Substitutions in a nanobody modelled against toxin YoeB

The nanobody covers a surface of toxin YoeB built from several strands, an acidic stretch of helix and the adjoining loops. Nonpolar side chains lie there among aspartates, glutamines and histidines.

Target sequence: MQPKFSDHAWEDYLYWHETDRKQVKRINALIEDIRRHPFEGIGKPEPLKHQLSGFWSRRIDDRHRLVYAVDGDDILIAQCRDHY

Starting nanobody: QVQLQESGGGLVQPGSSLRLSCAASGFTFSEYDMHWVRQAPGKGPEWVSIILNDGRITNYATSVKGRFSISRDNPSKTLYLQMNSLRPEDSAVYYCARPKSKRLYIGGDEDLDYRGQGTQVTVSS

In silico complex, binder last:
Amino acid sequence: MQPKFSDHAWEDYLYWHETDRKQVKRINALIEDIRRHPFEGIGKPEPLKHQLSGFWSRRIDDRHRLVYAVDGDDILIAQCRDHY
Amino acid sequence: QVQLQESGGGLVQPGSSLRLSCAASGFTFSEYDMHWVRQAPGKGPEWVSIILNDGRITNYATSVKGRFSISRDNPSKTLYLQMNSLRPEDSAVYYCARPKSKRLYIGGDEDLDYRGQGTQVTVSS
């Protein structure tokens, strides 16, 4: 599976790289876990609802979520900062 | 000031196709996710589709999935909705909408603060 970042997700990833490298390591660990088992594992995987039905979240920390979907052999990363 | 203008609606028969357009101005279009929402007479608004700001990620309401296709052209600041296999229950005023925030809201339905005047789609025999 290949991770593909949306523009917003890439900006989030660079933000973490500049401000908190621990979050980059956490996001990388979540993505690797998604490659092995997309819908279970670390970070409390939860299916999203409503306008984001078909997407999933995993916890980066209490404030931040990795929002993703699986599309064939791709992991689509939609956002990796905030969780409103 | 945010401005959105929908066009492309009309009166068509069941099974027909229509392509809606939404011209955007007054904000940096390429920085915002965009939505389509529709409203039938006497009903509340119904969310139809989302496309993320870069156009790579889309999602649809179950009632239209497989029949409708959302797209965008960021250079021309235009949002589109291709509607295929139209049914009478698709009859509504269709609005494009911009969310309040550039961030995805994962706790429920997103707040859609800005809409245009809408374009009428009527599907009848």
């Amino acid at each position: 599976m290949q991770p593909k970042f949306s523009d917003h997700a890439w900006e989030d990833y660079l933000y973490w790289h500049e401000t908190d490298r621990k979050q980059v390591k956490r996001i990388n660990a979540l993505i690797e876990d998604i490659r092995r088992h997309p819908f279970e594992g670390i970070g409390k995987p939860e299916p999203l609802k409503h306008q984001l039905s078909g997407f999933w979240s995993r916890r980066i920390d209490d404030r931040h979520r990795l929002v993703y979907a699986v599309d064939g052999d791709d992991i689509l990363i939609a956002q990796c900062r905030d969780h409103y | 000031q945010v401005q959105l203008q929908e066009s492309g609606g009309g009166l068509v028969q069941p099974g027909s196709s229509l392509r809606l357009s939404c011209a955007a101005s007054g904000f940096t279009f390429s920085e915002y996710d965009m939505h389509w929402v529709r409203q039938a007479p006497g009903k509340g608004p119904e969310w139809v589709s989302i496309i993320l700001n870069d156009g790579r990620i889309t999602n649809y309401a179950t009632s239209v999935k497989g029949r409708f296709s959302i797209s965008r052209d960021n250079p021309s600041k235009t949002l589109y909705l291709q509607m295929n296999s139209l049914r009478p229950e698709d009859s509504a005023v269709y609005y494009c909408a911009r969310p309040k925030s550039k961030r995805l809201y994962i706790g429920g339905d997103e707040d859609l603060d800005y809409r245009g005047q809408g374009t009428q789609v009527t599907v009848s025999s």

All structures and effects on binding described here come from computation, and none is measured. Residues are numbered sequentially along each chain, without an antibody numbering scheme. Each mutant alters the binder and is compared with the working design, the best sequence up to that point.

The CDR3 substitution p.Ile106His comes out about level in the prediction. Isoleucine rests against target Leu48, Arg65 and His83, and histidine keeps the contacts with Leu48 and His83. The Arg65 contact appears dispensable in this exchange, but with no gain, Ile106 stays.

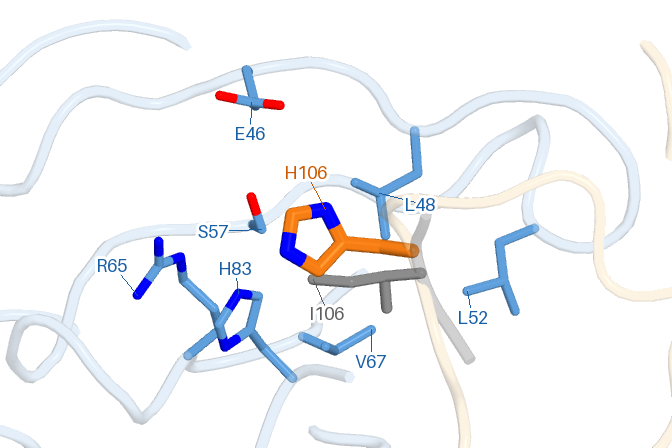
Binder p.Ile106His, with the old side chain in gray, the new one in orange, and target residues including Leu48, Arg65 and His83 in blue. Only one of the repeated predictions is pictured each time, with dashes for its possible hydrogen bonds; the text follows the consensus of the predictions, so the two can differ.

In the same loop, p.Leu104His comes out far behind in the prediction. Leucine lies against target Leu52, Ala78 and Gln79, and its backbone hydrogen-bonds to Gln79. The mutant cannot be placed reliably on the target; a rigid, polar ring may fit poorly where the aliphatic chain sat.

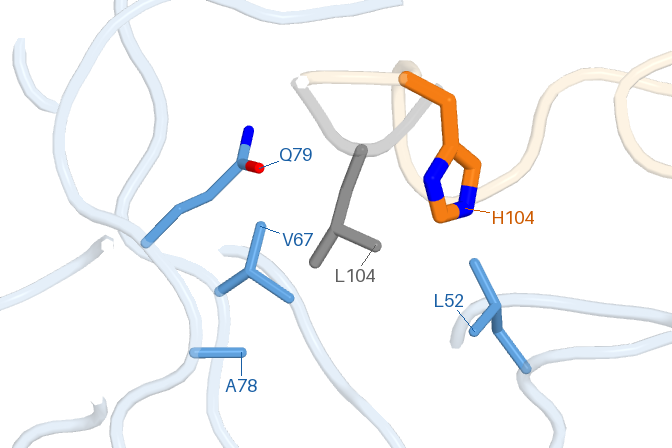
Binder p.Leu104His beside target Leu52, Val67, Ala78 and Gln79.

With p.Asn53Met, in CDR2, the prediction is essentially unchanged. Asparagine touches target His8, whereas methionine reaches both Asp7 and His8, and binder Asp33 gains a hydrogen bond to that histidine. The extra contacts bring no clear advantage, and Asn53 is retained.

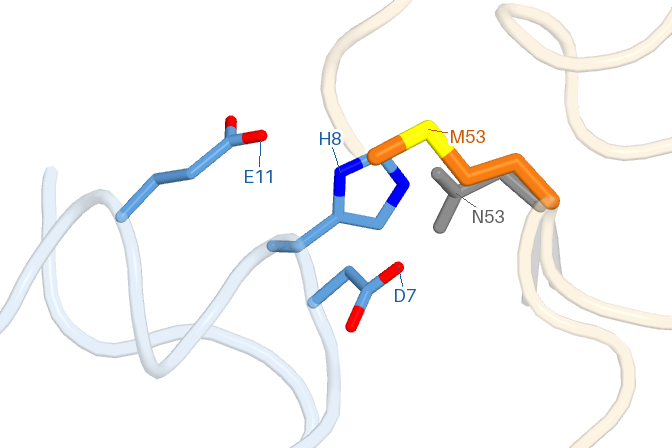
Binder p.Asn53Met near target Asp7, His8 and Glu11.

At the same position, p.Asn53Phe falls behind in the prediction. No dependable arrangement emerges to show what becomes of the contact with target His8. Since flexible methionine is tolerated, the difficulty may be the broad, stiff ring more than the loss of polarity.

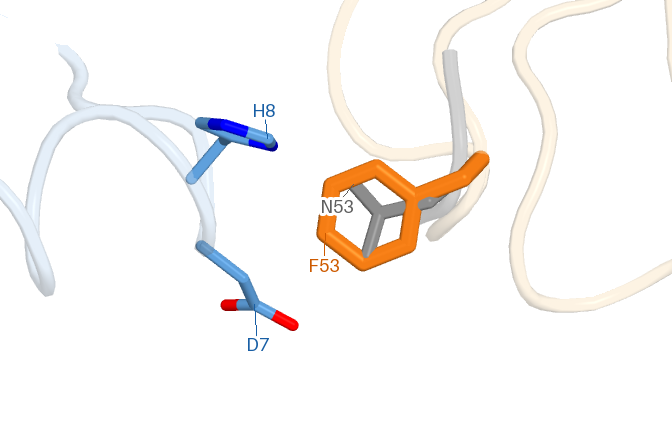
Binder p.Asn53Phe with target Asp7 and His8.

The prediction puts the CDR2 mutant p.Ile57Asn behind the working design. Isoleucine spans a nonpolar patch on the target's strands, made of Phe55, Leu76 and Ala78, while asparagine meets only Leu76. Binder Asp54 also loses its contacts with target Asp7, including a backbone hydrogen bond. A polar amide probably covers this patch poorly and supports the loop less well.

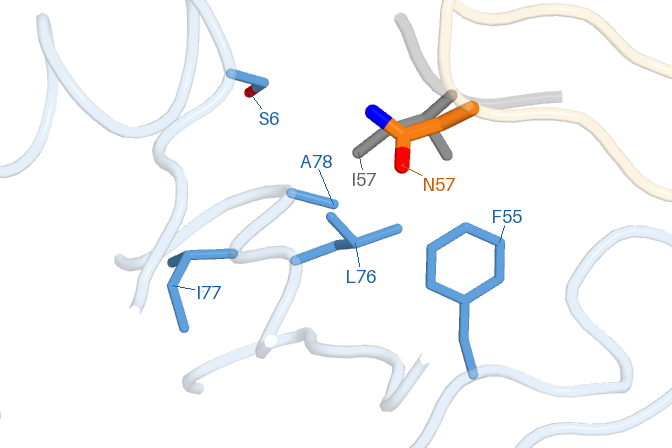
Binder p.Ile57Asn among target residues including Phe55, Leu76 and Ala78.

Further along CDR2, p.Asn59Phe comes out behind in the prediction. Asparagine hydrogen-bonds to the backbone of target Gln51 and Ser53 and leans on Phe55. The mutant's placement is uncertain, but a phenyl ring cannot supply those bonds, which plausibly accounts for the loss.

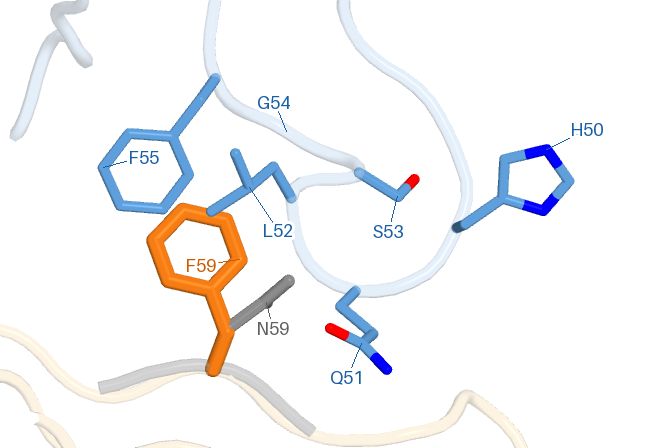
Binder p.Asn59Phe, laid onto the earlier design's pose, near target Gln51, Ser53 and Phe55.

Back in CDR3, p.Leu104Asp lands far behind in the prediction. It yields no trustworthy model of the complex. Putting a carboxylate where leucine meets target Leu52 and Ala78 would probably strip water from a charge without compensation; together with the histidine result, this suggests a need for nonpolar character.

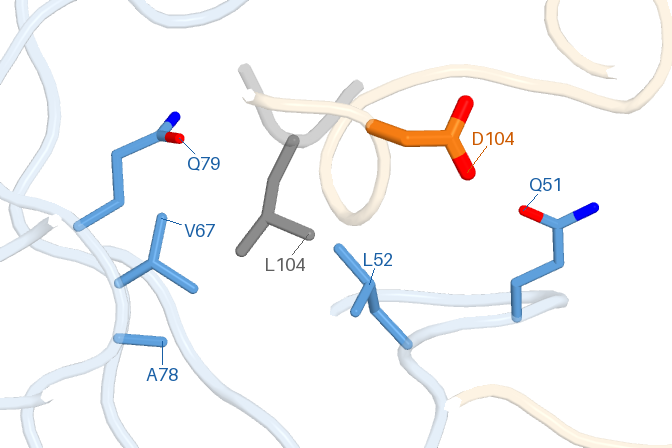
Binder p.Leu104Asp, laid onto the earlier design's pose, near target Leu52, Ala78 and Gln79.

The CDR2 substitution p.Leu52Thr comes out behind in the prediction. Binder Leu52 sits against target Ala78, and the mutant's position is unresolved. Shorter and partly polar, threonine may fail to reach the alanine's methyl group.

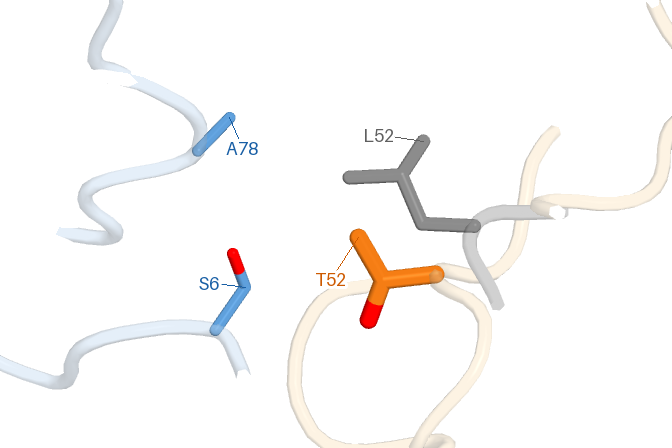
Binder p.Leu52Thr with target Ser6 and Ala78.

For p.Leu52Asn, the predicted result is also behind the working design. Its contacts cannot be assigned with confidence. Asparagine roughly resembles leucine in outline, so its polarity is a likely liability next to target Ala78.

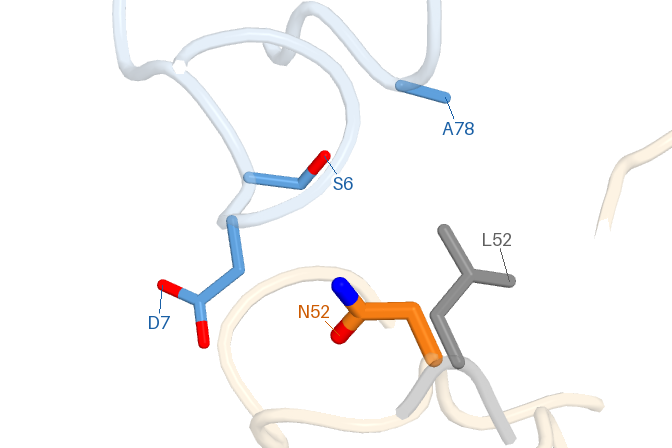
Binder p.Leu52Asn near target Ser6, Asp7 and Ala78.

In CDR3, p.Arg103Val drops far behind in the prediction. Arginine forms salt bridges with target Asp12 and Asp82, lies along Gln79, and hydrogen-bonds to both Gln79 and the Arg81 backbone. No reliable complex is obtained with valine, whose short hydrocarbon side chain could make none of these polar links.

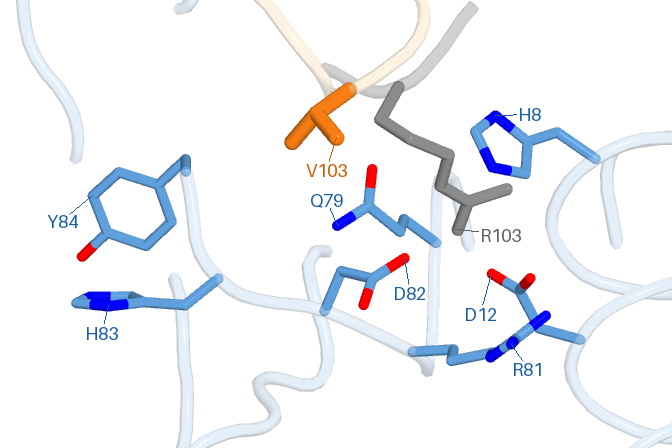
Binder p.Arg103Val among target residues including Asp12, Gln79, Arg81 and Asp82.

The charge reversal p.Arg103Asp likewise comes out far behind in the prediction. The binder's placement is again in doubt. Where arginine joins target Asp12 and Asp82, a third carboxylate would be expected to repel both.

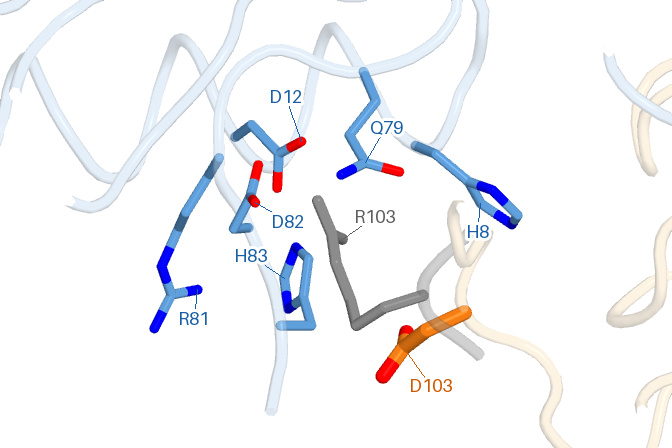
Binder p.Arg103Asp with target Asp12, Gln79, Asp82 and their neighbours.

The prediction places p.Leu52Asp, in CDR2, far behind. Although no firm geometry is available, a charge probably suits leucine's spot against target Ala78 even less than neutral threonine or asparagine does. The starting sequence remains the working design.

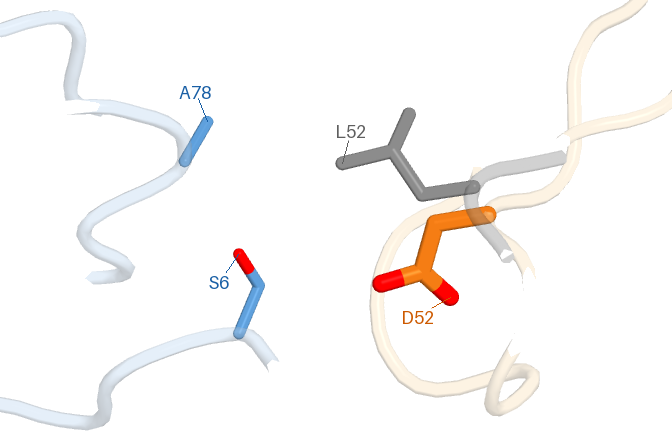
Binder p.Leu52Asp beside target Ser6 and Ala78.

Nearby in CDR2, p.Ile50Leu comes out ahead in the prediction. Isoleucine only grazes target Gln51, and leucine brushes both Gln51 and target Leu52. Moving the side-chain branch may improve the fit, though such faint contacts hardly explain the gain. Leu50 enters the working design.

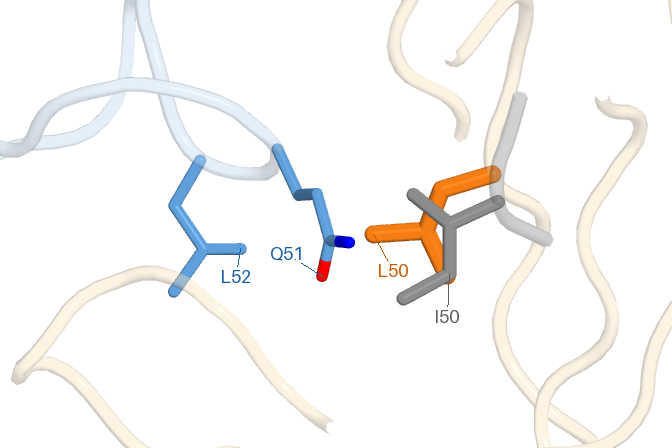
Binder p.Ile50Leu near target Gln51 and Leu52.

The CDR1 mutant p.Asp33Asn roughly ties with this new working design in the prediction. Asp33 now hydrogen-bonds to target His8, while asparagine makes no consistent target contact; elsewhere, binder Asp109 gains a contact with target Gln51. The bond may be minor or its loss offset, and Asp33 stays.

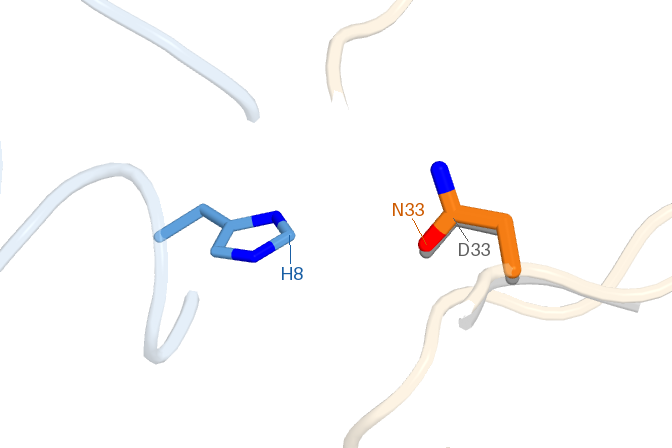
Binder p.Asp33Asn with target His8.

With p.Glu110Ile, in CDR3, the binder moves ahead in the prediction. The backbone hydrogen bond to target Gln51 persists, and isoleucine adds packing against target Gln51 and Leu52. Binder Ile106 also reaches target Val67, and binder Asp109 hydrogen-bonds to target His50. A nonpolar side chain seems to seat CDR3 more snugly against this target loop, and Ile110 is carried forward.

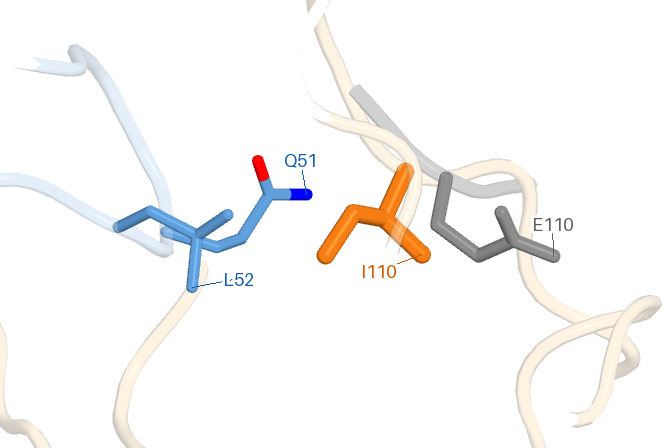
Binder p.Glu110Ile beside target Gln51 and Leu52.

On that background, p.Arg103Ser comes out behind in the prediction. Arginine's salt bridges and hydrogen bonds give way to glancing contacts with target His8, Gln79 and Asp82. Binder Asn53 and Leu104 also lose their packing against target His8 and Ala78, respectively. As with valine and aspartate, the missing reach and positive charge are the likely cause.

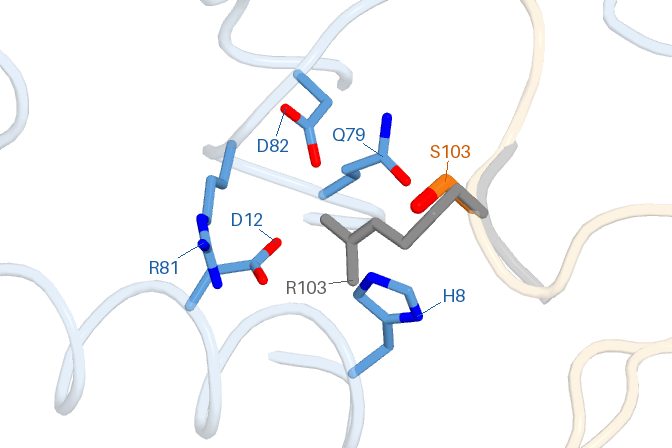
Binder p.Arg103Ser near target His8, Asp12, Gln79, Arg81 and Asp82.

In CDR1, p.Glu31Thr leaves the prediction about where it was. Either residue merely skims target His8, consistent with a peripheral position. Binder Leu104 loses its contact with target Ala78 at no evident cost, and the substitution is not adopted.

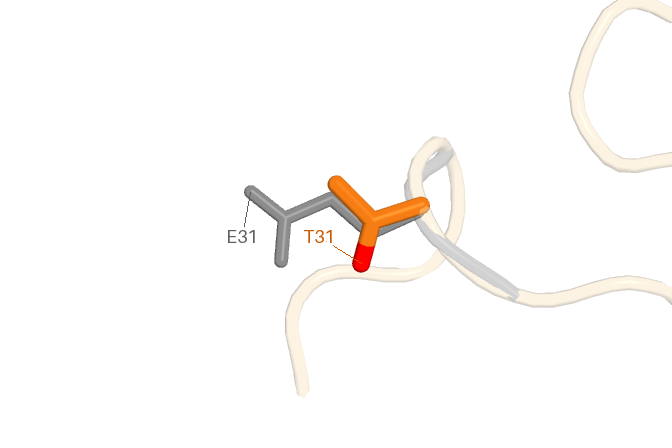
Binder p.Glu31Thr, with no target residue close enough to be drawn.

The CDR3 substitution p.Asp109Glu comes out ahead in the prediction. Aspartate both touches and hydrogen-bonds to target His50; glutamate, with the same charge and one more methylene, keeps only the packing. The contacts do not explain the improvement. Glu109 joins the working design.

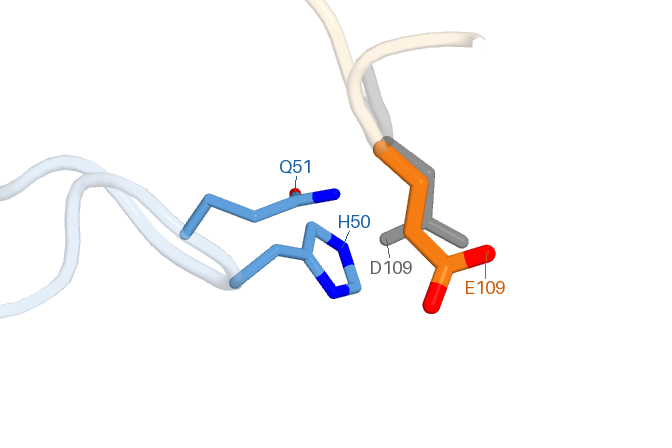
Binder p.Asp109Glu with target His50 and Gln51.

In CDR2, p.Asp54Gly comes out about even in the prediction. Aspartate lies against target Ser6 and Asp7 and hydrogen-bonds to the Asp7 backbone, but brings two negative charges together. Glycine scarcely reaches Asp7, and binder Ile57 trades target Ala78 for Ser6. Relief of repulsion may balance the lost contacts, and Asp54 is kept.

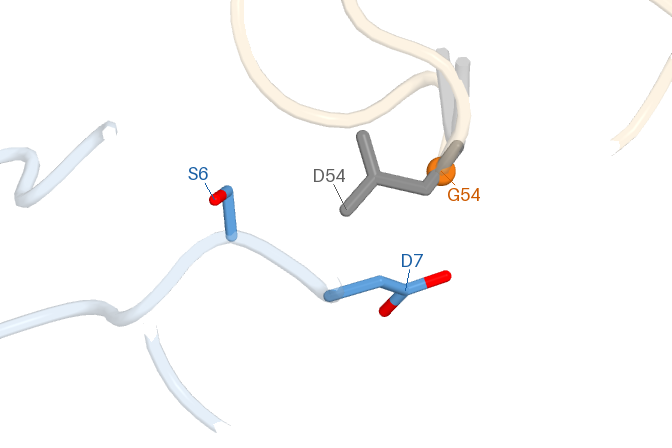
Binder p.Asp54Gly beside target Ser6 and Asp7.

The best design overall is p.Ile50Leu/p.Asp109Glu/p.Glu110Ile. It comes out far ahead of the starting nanobody in the prediction, and its interface is modelled with confidence.

Final nanobody: QVQLQESGGGLVQPGSSLRLSCAASGFTFSEYDMHWVRQAPGKGPEWVSLILNDGRITNYATSVKGRFSISRDNPSKTLYLQMNSLRPEDSAVYYCARPKSKRLYIGGEIDLDYRGQGTQVTVSS

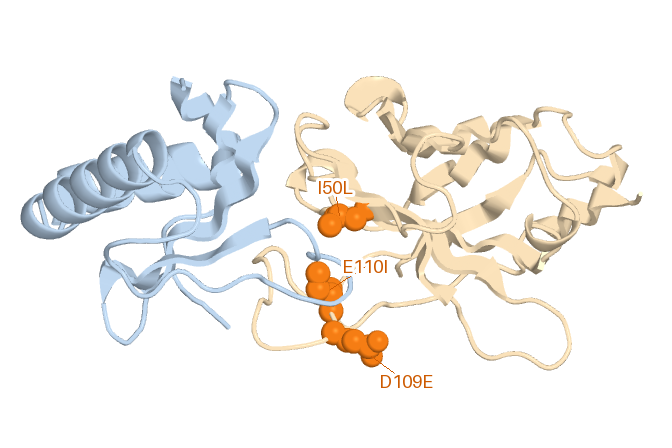
The whole final complex, with the target pale blue, the binder pale orange, and side chains that differ from the start as orange spheres.

Against this face of YoeB, the predictions favor an interface carried by CDR3 and CDR2. In CDR3, they call for a long, positive side chain, Arg103, between target Asp12 and Asp82, and an aliphatic one, Leu104, against target Gln79. In CDR2, they favor nonpolar Leu52 and Ile57 over the target patch of Phe55, Leu76 and Ala78, with binder Asn59 offering an amide to the backbone of target Gln51 and Ser53. Along the target loop from His50 to Leu52, the preferred binder residues are Leu50, Glu109 and Ile110, although only Ile110 has a clear structural rationale.

Binder positions 31, 33, 54 and 106 each tolerate the one alternative tried, and position 53 accepts methionine. The changes to avoid, by these predictions, are removing Arg103, placing polar or especially acidic side chains at binder positions 52 and 104, putting a polar amide at 57, and introducing phenylalanine at 53 or 59.